Designing a minibinder against a bacterial ester cyclase

Target ester cyclase: MPWQDNPMREQINPQEQSHLTDRQKKLLQIWVDNQETLNRGEFDKMDQYFHKDFSYGNPNRPDLGTYDQWKTSPVALYKTFFPAAYKTIDAVGKGDNEIWIYATHYCKHVGGPYMGIEPTGNEFQVYWFSIVKFKDDKIHHIFSISDVLSMLKDIGVKEIKQPTDPYK

Starting minibinder: MADDDEDLEGFSLDELVDIVLELIMEFAVPYSRDMIRLARILIKAVRVGDRELVKLIIEALEDLENIEESIEKLEKEARRIERRRR

Co-folded model of the target and the binder:
């Protein structure tokens, strides 16, 4: 079902989040601004939001630890799944330098192969949970997890075939 | 994870949240969908300061951990039986 048919899935407005402190609203605004630059494909502007000592943690992507390793990921996503748009759905703050993000990535599989599957034209969402830590008003650390299995099903991984007759 | 577990009753909300995050990280790869679902609930609980809901999330994660431990015990026993039959 398209997310447009779920009217409570609008992009979060950081300044309207009354449960956040003013500091936490500022952090969420930095996060949303960063994601909006990526949504517009302005990848060369990404550096301005990130601390020089940035690190990334994702248990599904242990290969992406440093900024240089990680920053290729949004570029690849945009080329593979386009149009794509990241939407922050909900957030809470923890102290003065940390926010937690529940989000979705709207994607359409038209740009290139993913996991060996040629573009299907399918539209889908990938849900994310992220912990975002800040230093000097820059993104300093992101920990993220996503629902990889649901994404594989949505792009068309349907079955692993087994032999028809196991004795022949 | 009984309701009267004194170790959990002695933890602040922040400490309970840290326990949840540690357990989510442990299961993030094999159970990614379920961890996202629990993380969404965690965000809602923290938003309103619902300490009891965070404790229920801990209980669910510890039940998953107990199931994994039980399966490991069964795998060890199965290997022992296979060795005897060879």

All structures and binding effects described here were predicted by computation, and none was measured.

Predicted binding after L21A/R40K was about the same as for the starting design, which remained the running best. In the binder's second helix, Leu21 had rested against target Trp100, Phe129 and Ile131. Alanine reached only Trp100, but binder Ile24 now met Phe129, perhaps compensating. In the third helix, Lys40 kept arginine's contact with target Tyr102.

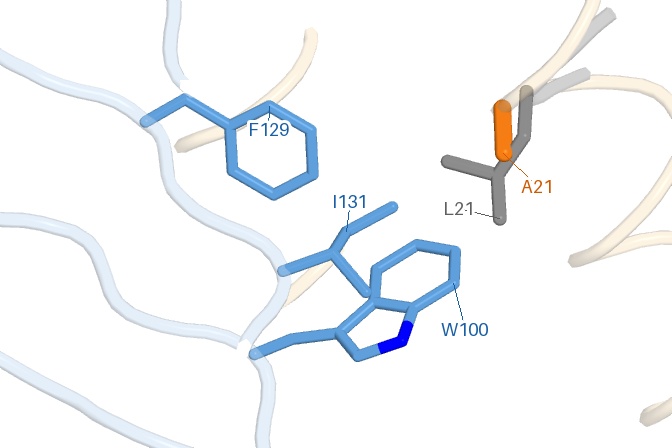
L21A beside target Trp100, Phe129 and Ile131, with the old side chain gray, the new one orange and target residues blue. Here and below, any dashes link polar atoms that lie close in one sampled model; a bond that most other predictions lack is treated as absent in the text.

Applied to the running best, V17S/R40K/R47K was predicted to favor binding and was carried forward. Binder Ser17 kept valine's contact with target Trp100 and added a hydrogen bond to target Lys94, which binder Asp14 also engaged. Lys47 lost arginine's hydrogen bond to target His19 but preserved the salt bridge to Asp90, and Lys40 stayed against Tyr102. The extra polar pairing around Lys94 may explain the gain, though no substitution was tested alone.

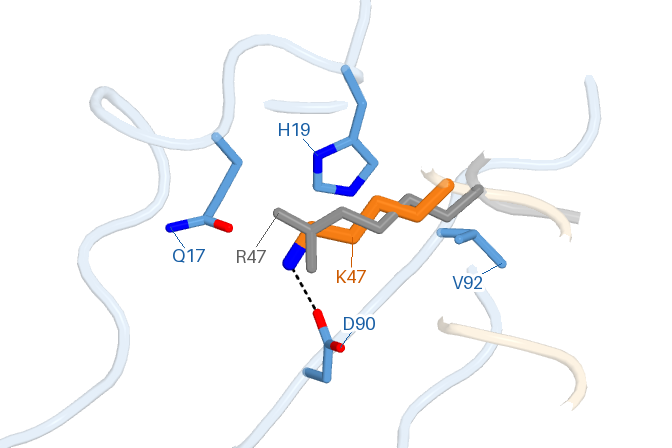
R47K with target Gln17, His19, Asp90 and Val92.

Computed affinity following L21Y/A28L/A39V/K40R decreased sharply, and the mutant could not be placed reliably on the target. Binder Leu21, Ala28 and Ala39 had faced a hydrophobic surface that included target Phe129 and Ile145. Enlarging all three probably crowded it, whereas Arg40 merely restored the starting residue.

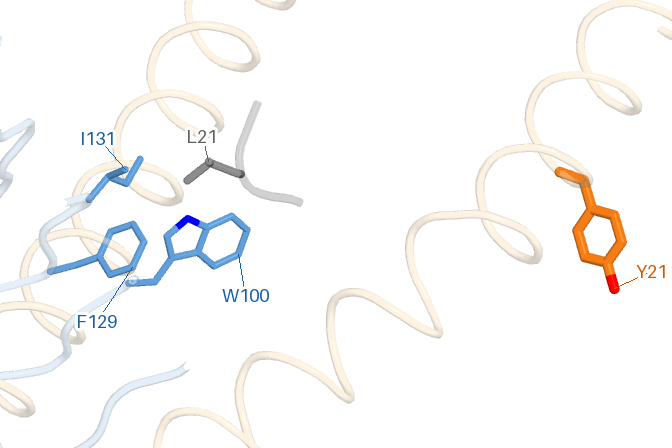
L21Y laid onto the earlier design's pose, with target Trp100, Phe129 and Ile131.

I43L amounted to a neutral change in the predictions and was not kept. Binder Ile43, in the third helix, lay across the target's strands. Leucine gave up target Ala91 and Phe129, picked up Trp100 and still covered Val92 and Tyr102, suggesting that this patch accepted either branching pattern.

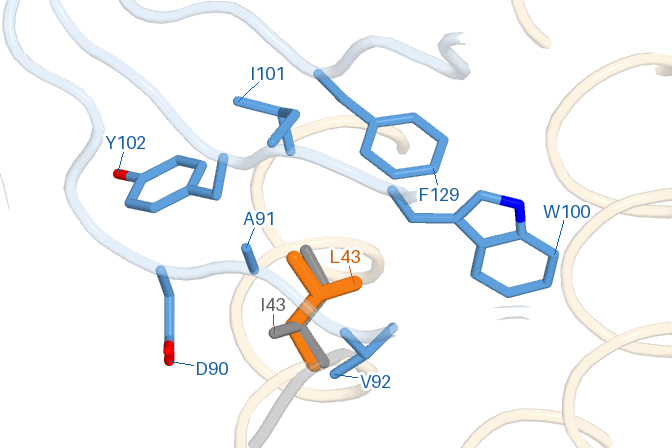
I43L among target Asp90, Ala91, Val92, Trp100, Ile101, Tyr102 and Phe129.

M25L/K47P was a predicted loss for binding. Binder Leu25 kept methionine's contact with target Phe143 and added Ile131. Pro47 lost the salt bridge to target Asp90, although binder Lys44 formed one instead. Proline also lacks the backbone NH that a helix needs for hydrogen bonding, making it the likelier cause.

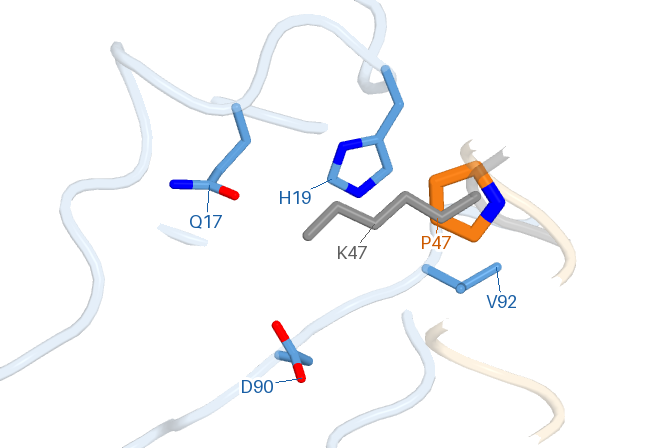
K47P with target Gln17, His19, Asp90 and Val92.

Modelled binding after D18A/I36L/I43L/K44R was greatly reduced, with no dependable bound arrangement. Binder Ala18 could not replace aspartate's salt bridge to target Lys94, and Leu36 reshaped a side chain that had fitted against target Tyr127, Trp128 and Ile145. These two were the main suspects, since I43L alone had been neutral and binder Lys44 had only grazed target Asp90.

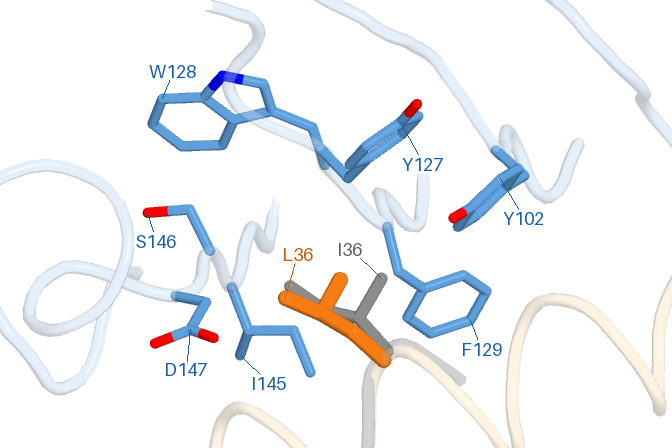
I36L with target Tyr102, Tyr127, Trp128, Phe129 and Ile145 to Asp147.

On the running best, D14N/A28Q/I43F was predicted to disfavor binding strongly. Binder Asn14 still hydrogen-bonded to target Lys94 but lacked the charge for a salt bridge. Gln28, in a binder loop, added target Pro59, while Phe43 kept isoleucine's partners and added Trp100. The lost charge or the added bulk may have outweighed these new contacts.

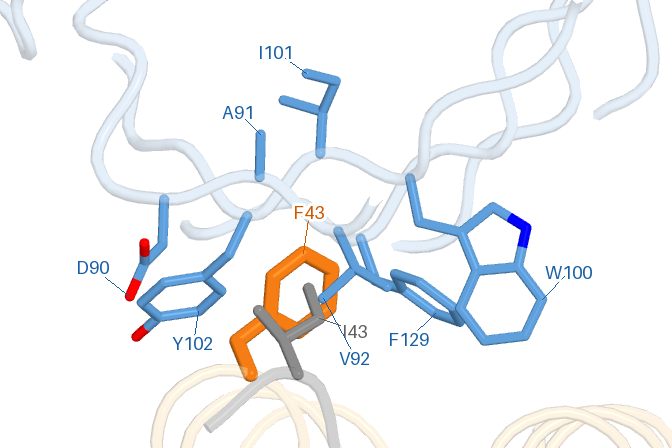
I43F among target Asp90, Ala91, Val92, Trp100, Ile101, Tyr102 and Phe129.

Predicted affinity following A39G increased, and this mutant became the running best. Binder Ala39 had pressed against target Phe129, which glycine only brushed. Binder Ile43 gained target Trp100 and binder Ser32 hydrogen-bonded to target Asn60, while Asp14 and Ser17 lost their bonds to target Lys94. Removing the methyl group may have let the third helix settle more comfortably over the aromatic ring.

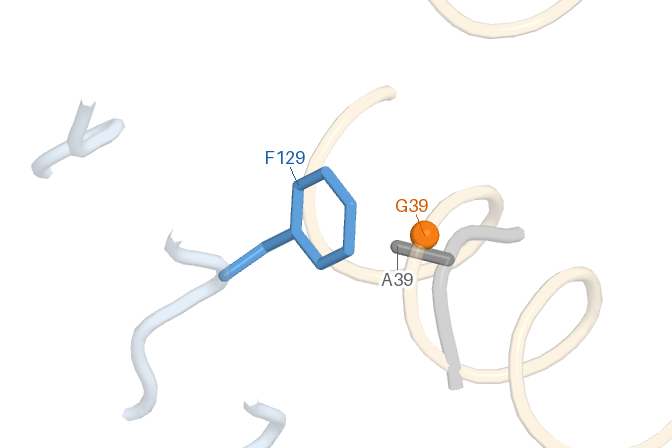
A39G next to target Phe129.

L21A/R33S was a computed improvement and was carried forward. Binder Ser33 replaced arginine's simple contact with target Asp147 with hydrogen bonds to Asp147 and Ser150. Ala21 again touched only target Trp100. The binder's Asp14 and Ser17 recovered their bonds to target Lys94, while its Ser32 lost two hydrogen bonds. L21A had been part of a neutral mutant earlier, which hinted at a role for Ser33, but the background had since changed.

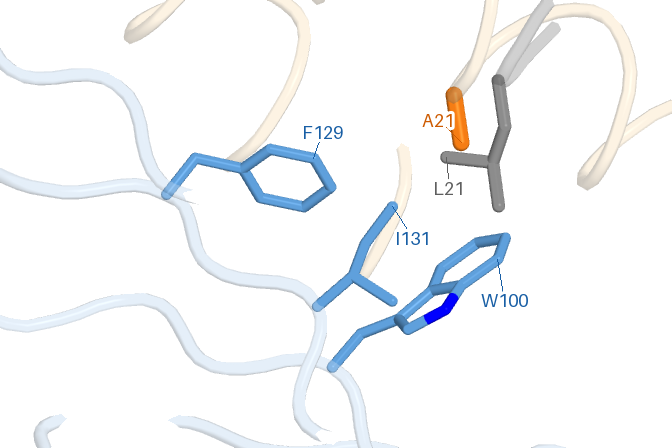
L21A with target Trp100, Phe129 and Ile131.

A28V/I36P was a large predicted loss for binding. Binder Val28 lost alanine's contact with target Ile145. Pro36 retained target Ile145 and Ser146 but gave up Tyr127, Trp128, Phe129 and Asp147. Proline probably both distorted the third helix and left the aromatic patch uncovered.

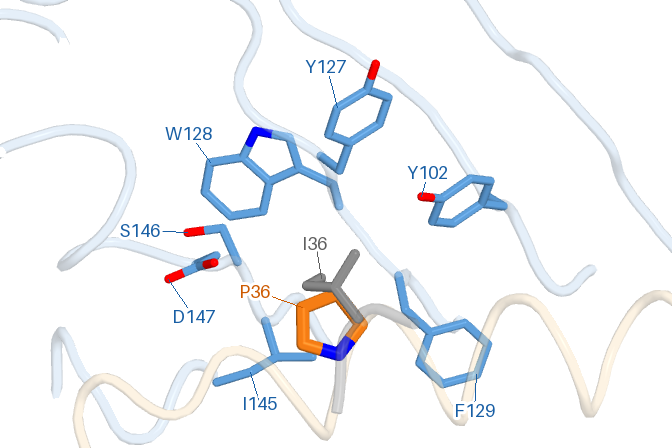
I36P with target Tyr102, Tyr127, Trp128, Phe129 and Ile145 to Asp147.

Binding after V29E/S32P/I36V/V54A was predicted to improve, making this the running best. Binder Glu29 stayed against target Pro59 and added a backbone hydrogen bond to Asn60. Pro32 lost serine's hydrogen bonds to the target backbone, but it sat near the start of the third helix, where proline is usually well tolerated. Val36, branched at the beta carbon like isoleucine, still met target Tyr127, Trp128, Ile145 and Ser146. Position 54 lay outside the interface, and the individual contributions could not be separated.

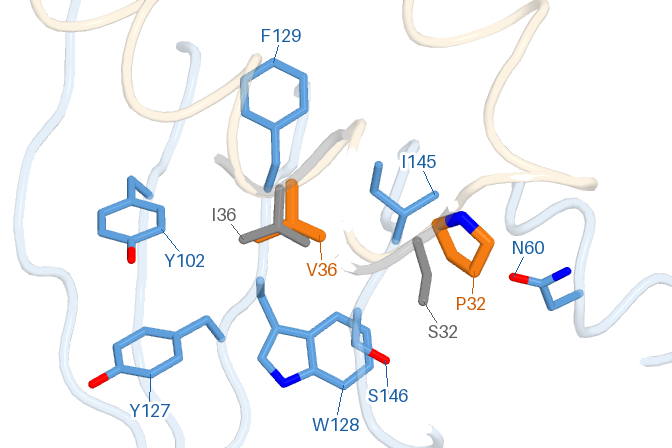
I36V and S32P with target Asn60, Tyr102, Tyr127, Trp128, Phe129, Ile145 and Ser146.

Applied to the running best, P32Y/K47M heavily disfavored predicted binding and yielded no credible complex. Binder Pro32 had lightly skirted target Asn60, Ile145 and Ser146, where a tyrosine ring may have been hard to accommodate. Methionine resembled Lys47 in length but had no charge to pair with target Asp90.

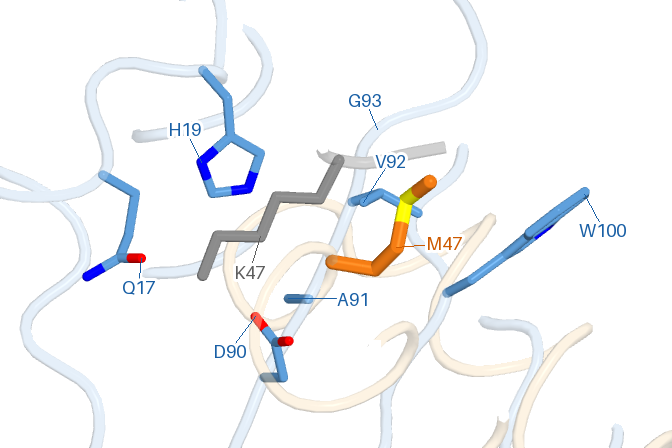
K47M laid onto the earlier design's pose, near target His19, Asp90, Val92 and Trp100.

Expected affinity following E29L/V46T decreased. Binder Leu29 still touched target Pro59, but the backbone hydrogen bond to Asn60 disappeared, perhaps because the loop shifted. Thr46 stayed against target Val92 but brought a hydroxyl into a hydrophobic contact. Either could have been responsible.

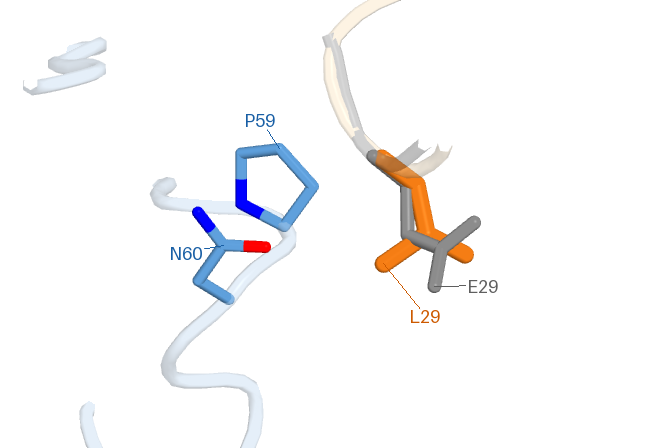
E29L beside target Pro59 and Asn60.

F27N was a neutral change by prediction and was not adopted. Neither residue at this position in the binder's second helix made lasting contact with the target, consistent with the lack of effect.

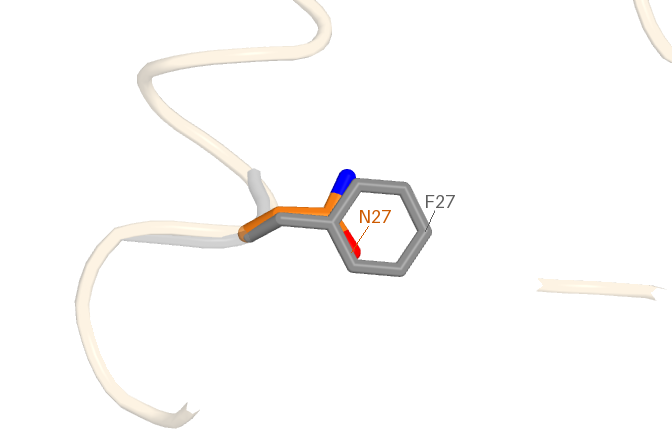
F27N, with no target residue close enough to be drawn.

I24Y/P32L was a major loss for modelled binding, and its placement on the target was uncertain. Binder Ile24 had lain against target Phe129, and Pro32 at the edge of Asn60 and Ser146. Both replacements were larger, so crowding was a plausible cause.

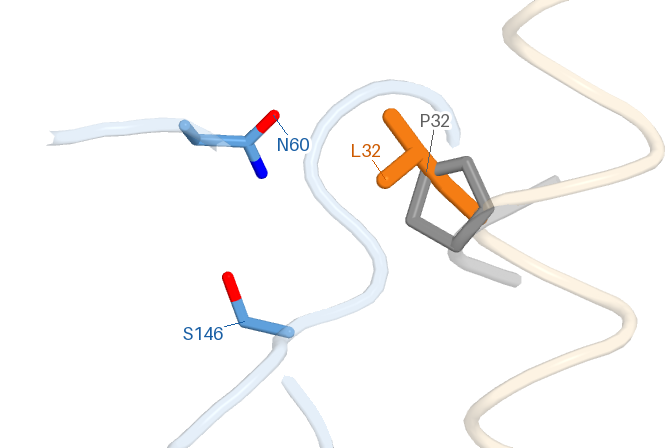
P32L near target Asn60 and Ser146.

Predicted binding after M25I/R86Q was essentially unchanged, and the running best stood. Binder Ile25 met target Ile131 and Phe143 just as methionine had, suggesting that hydrophobic character mattered more there than exact shape. Position 86, at the binder's C terminus, stayed clear of the target.

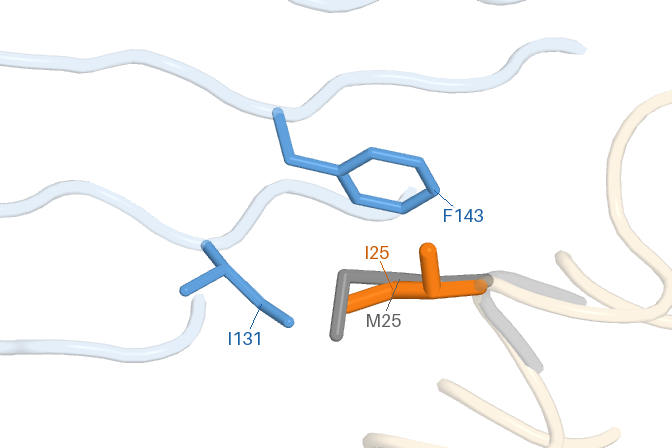
M25I against target Ile131 and Phe143.

On the running best, D18E/A28Q/E29L/P32Y strongly disfavored computed binding. Binder Glu18 kept the salt bridge to target Lys94 but came close to the like-charged target Glu98. Gln28 and Leu29 lost their hold on the target, including Pro59, while Tyr32 now lay against Pro59 and Asn60. The bulkier residues may have pushed the binder's loop away.

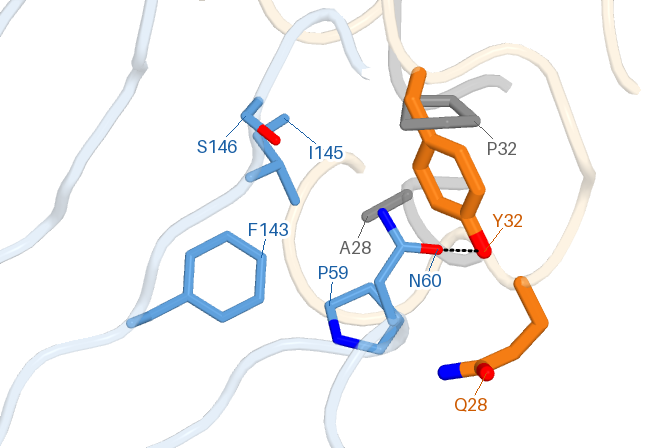
P32Y and A28Q with target Pro59, Asn60, Phe143, Ile145 and Ser146.

Predicted affinity following A45G/D50E increased, and the mutant was kept. Neither binder position, 45 in the third helix or 50 in the following loop, held any sustained contact with the target before or after. Binder Ala28 lost target Phe143, and the contacts did not explain the gain.

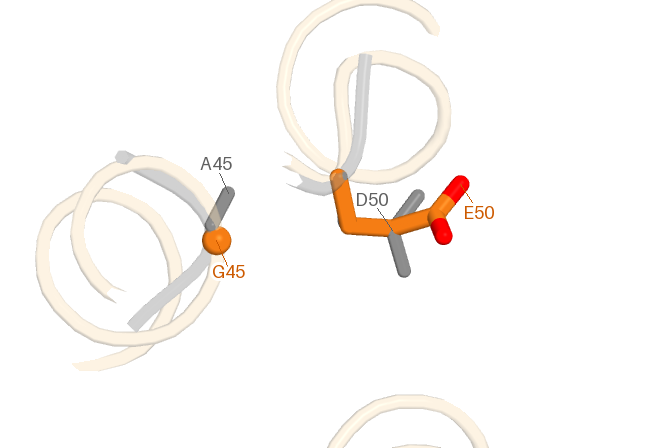
A45G and D50E, with no target residue close enough to be drawn.

That mutant was the best overall, with a confidently modelled interface and far better predicted binding than the start. It carried V17S/L21A/V29E/S32P/R33S/I36V/A39G/R40K/A45G/R47K/D50E/V54A.

Final sequence: MADDDEDLEGFSLDELSDIVAELIMEFAEPYPSDMVRLGKILIKGVKVGERELAKLIIEALEDLENIEESIEKLEKEARRIERRRR

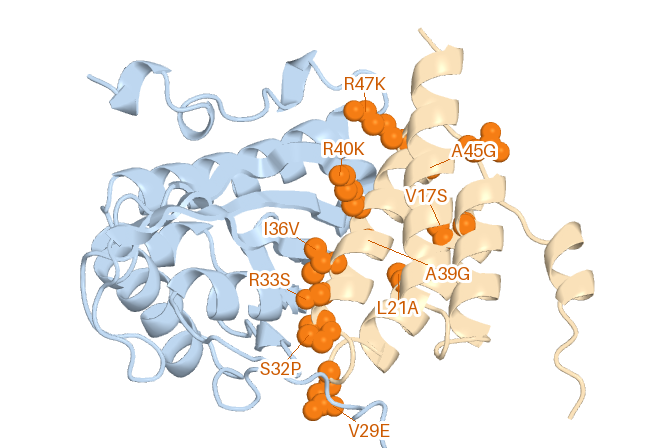
The final complex, with the target pale blue, the binder pale orange and side chains that differ from the start as orange spheres.

The predictions favored a binder with moderately sized hydrophobic residues over the target's strands. Binder Ile43, or equally leucine, covered target Val92, Trp100 and Tyr102, supported by binder Leu42 and Val46. Valine or isoleucine at 36 met target Tyr127, Trp128 and Ile145, Ile24 met Phe129, and methionine or isoleucine at 25 met Ile131 and Phe143. Small residues suited binder positions 21, 28 and 39, with Gly39 the only gain traced to a single substitution.

Around this core, the favored designs paired binder Asp14, Ser17 and Asp18 with target Lys94, Lys47 with target Asp90, Ser33 with target Asp147, and Glu29 with target Asn60 through a backbone hydrogen bond. The predictions argued against removing the charge at binder positions 14, 18 or 47, enlarging Ala28 or Pro32, placing aromatic rings at 21, 24 or 43, and putting proline at 36 or 47. Each of these warnings came from mutants with several substitutions, so none was established on its own.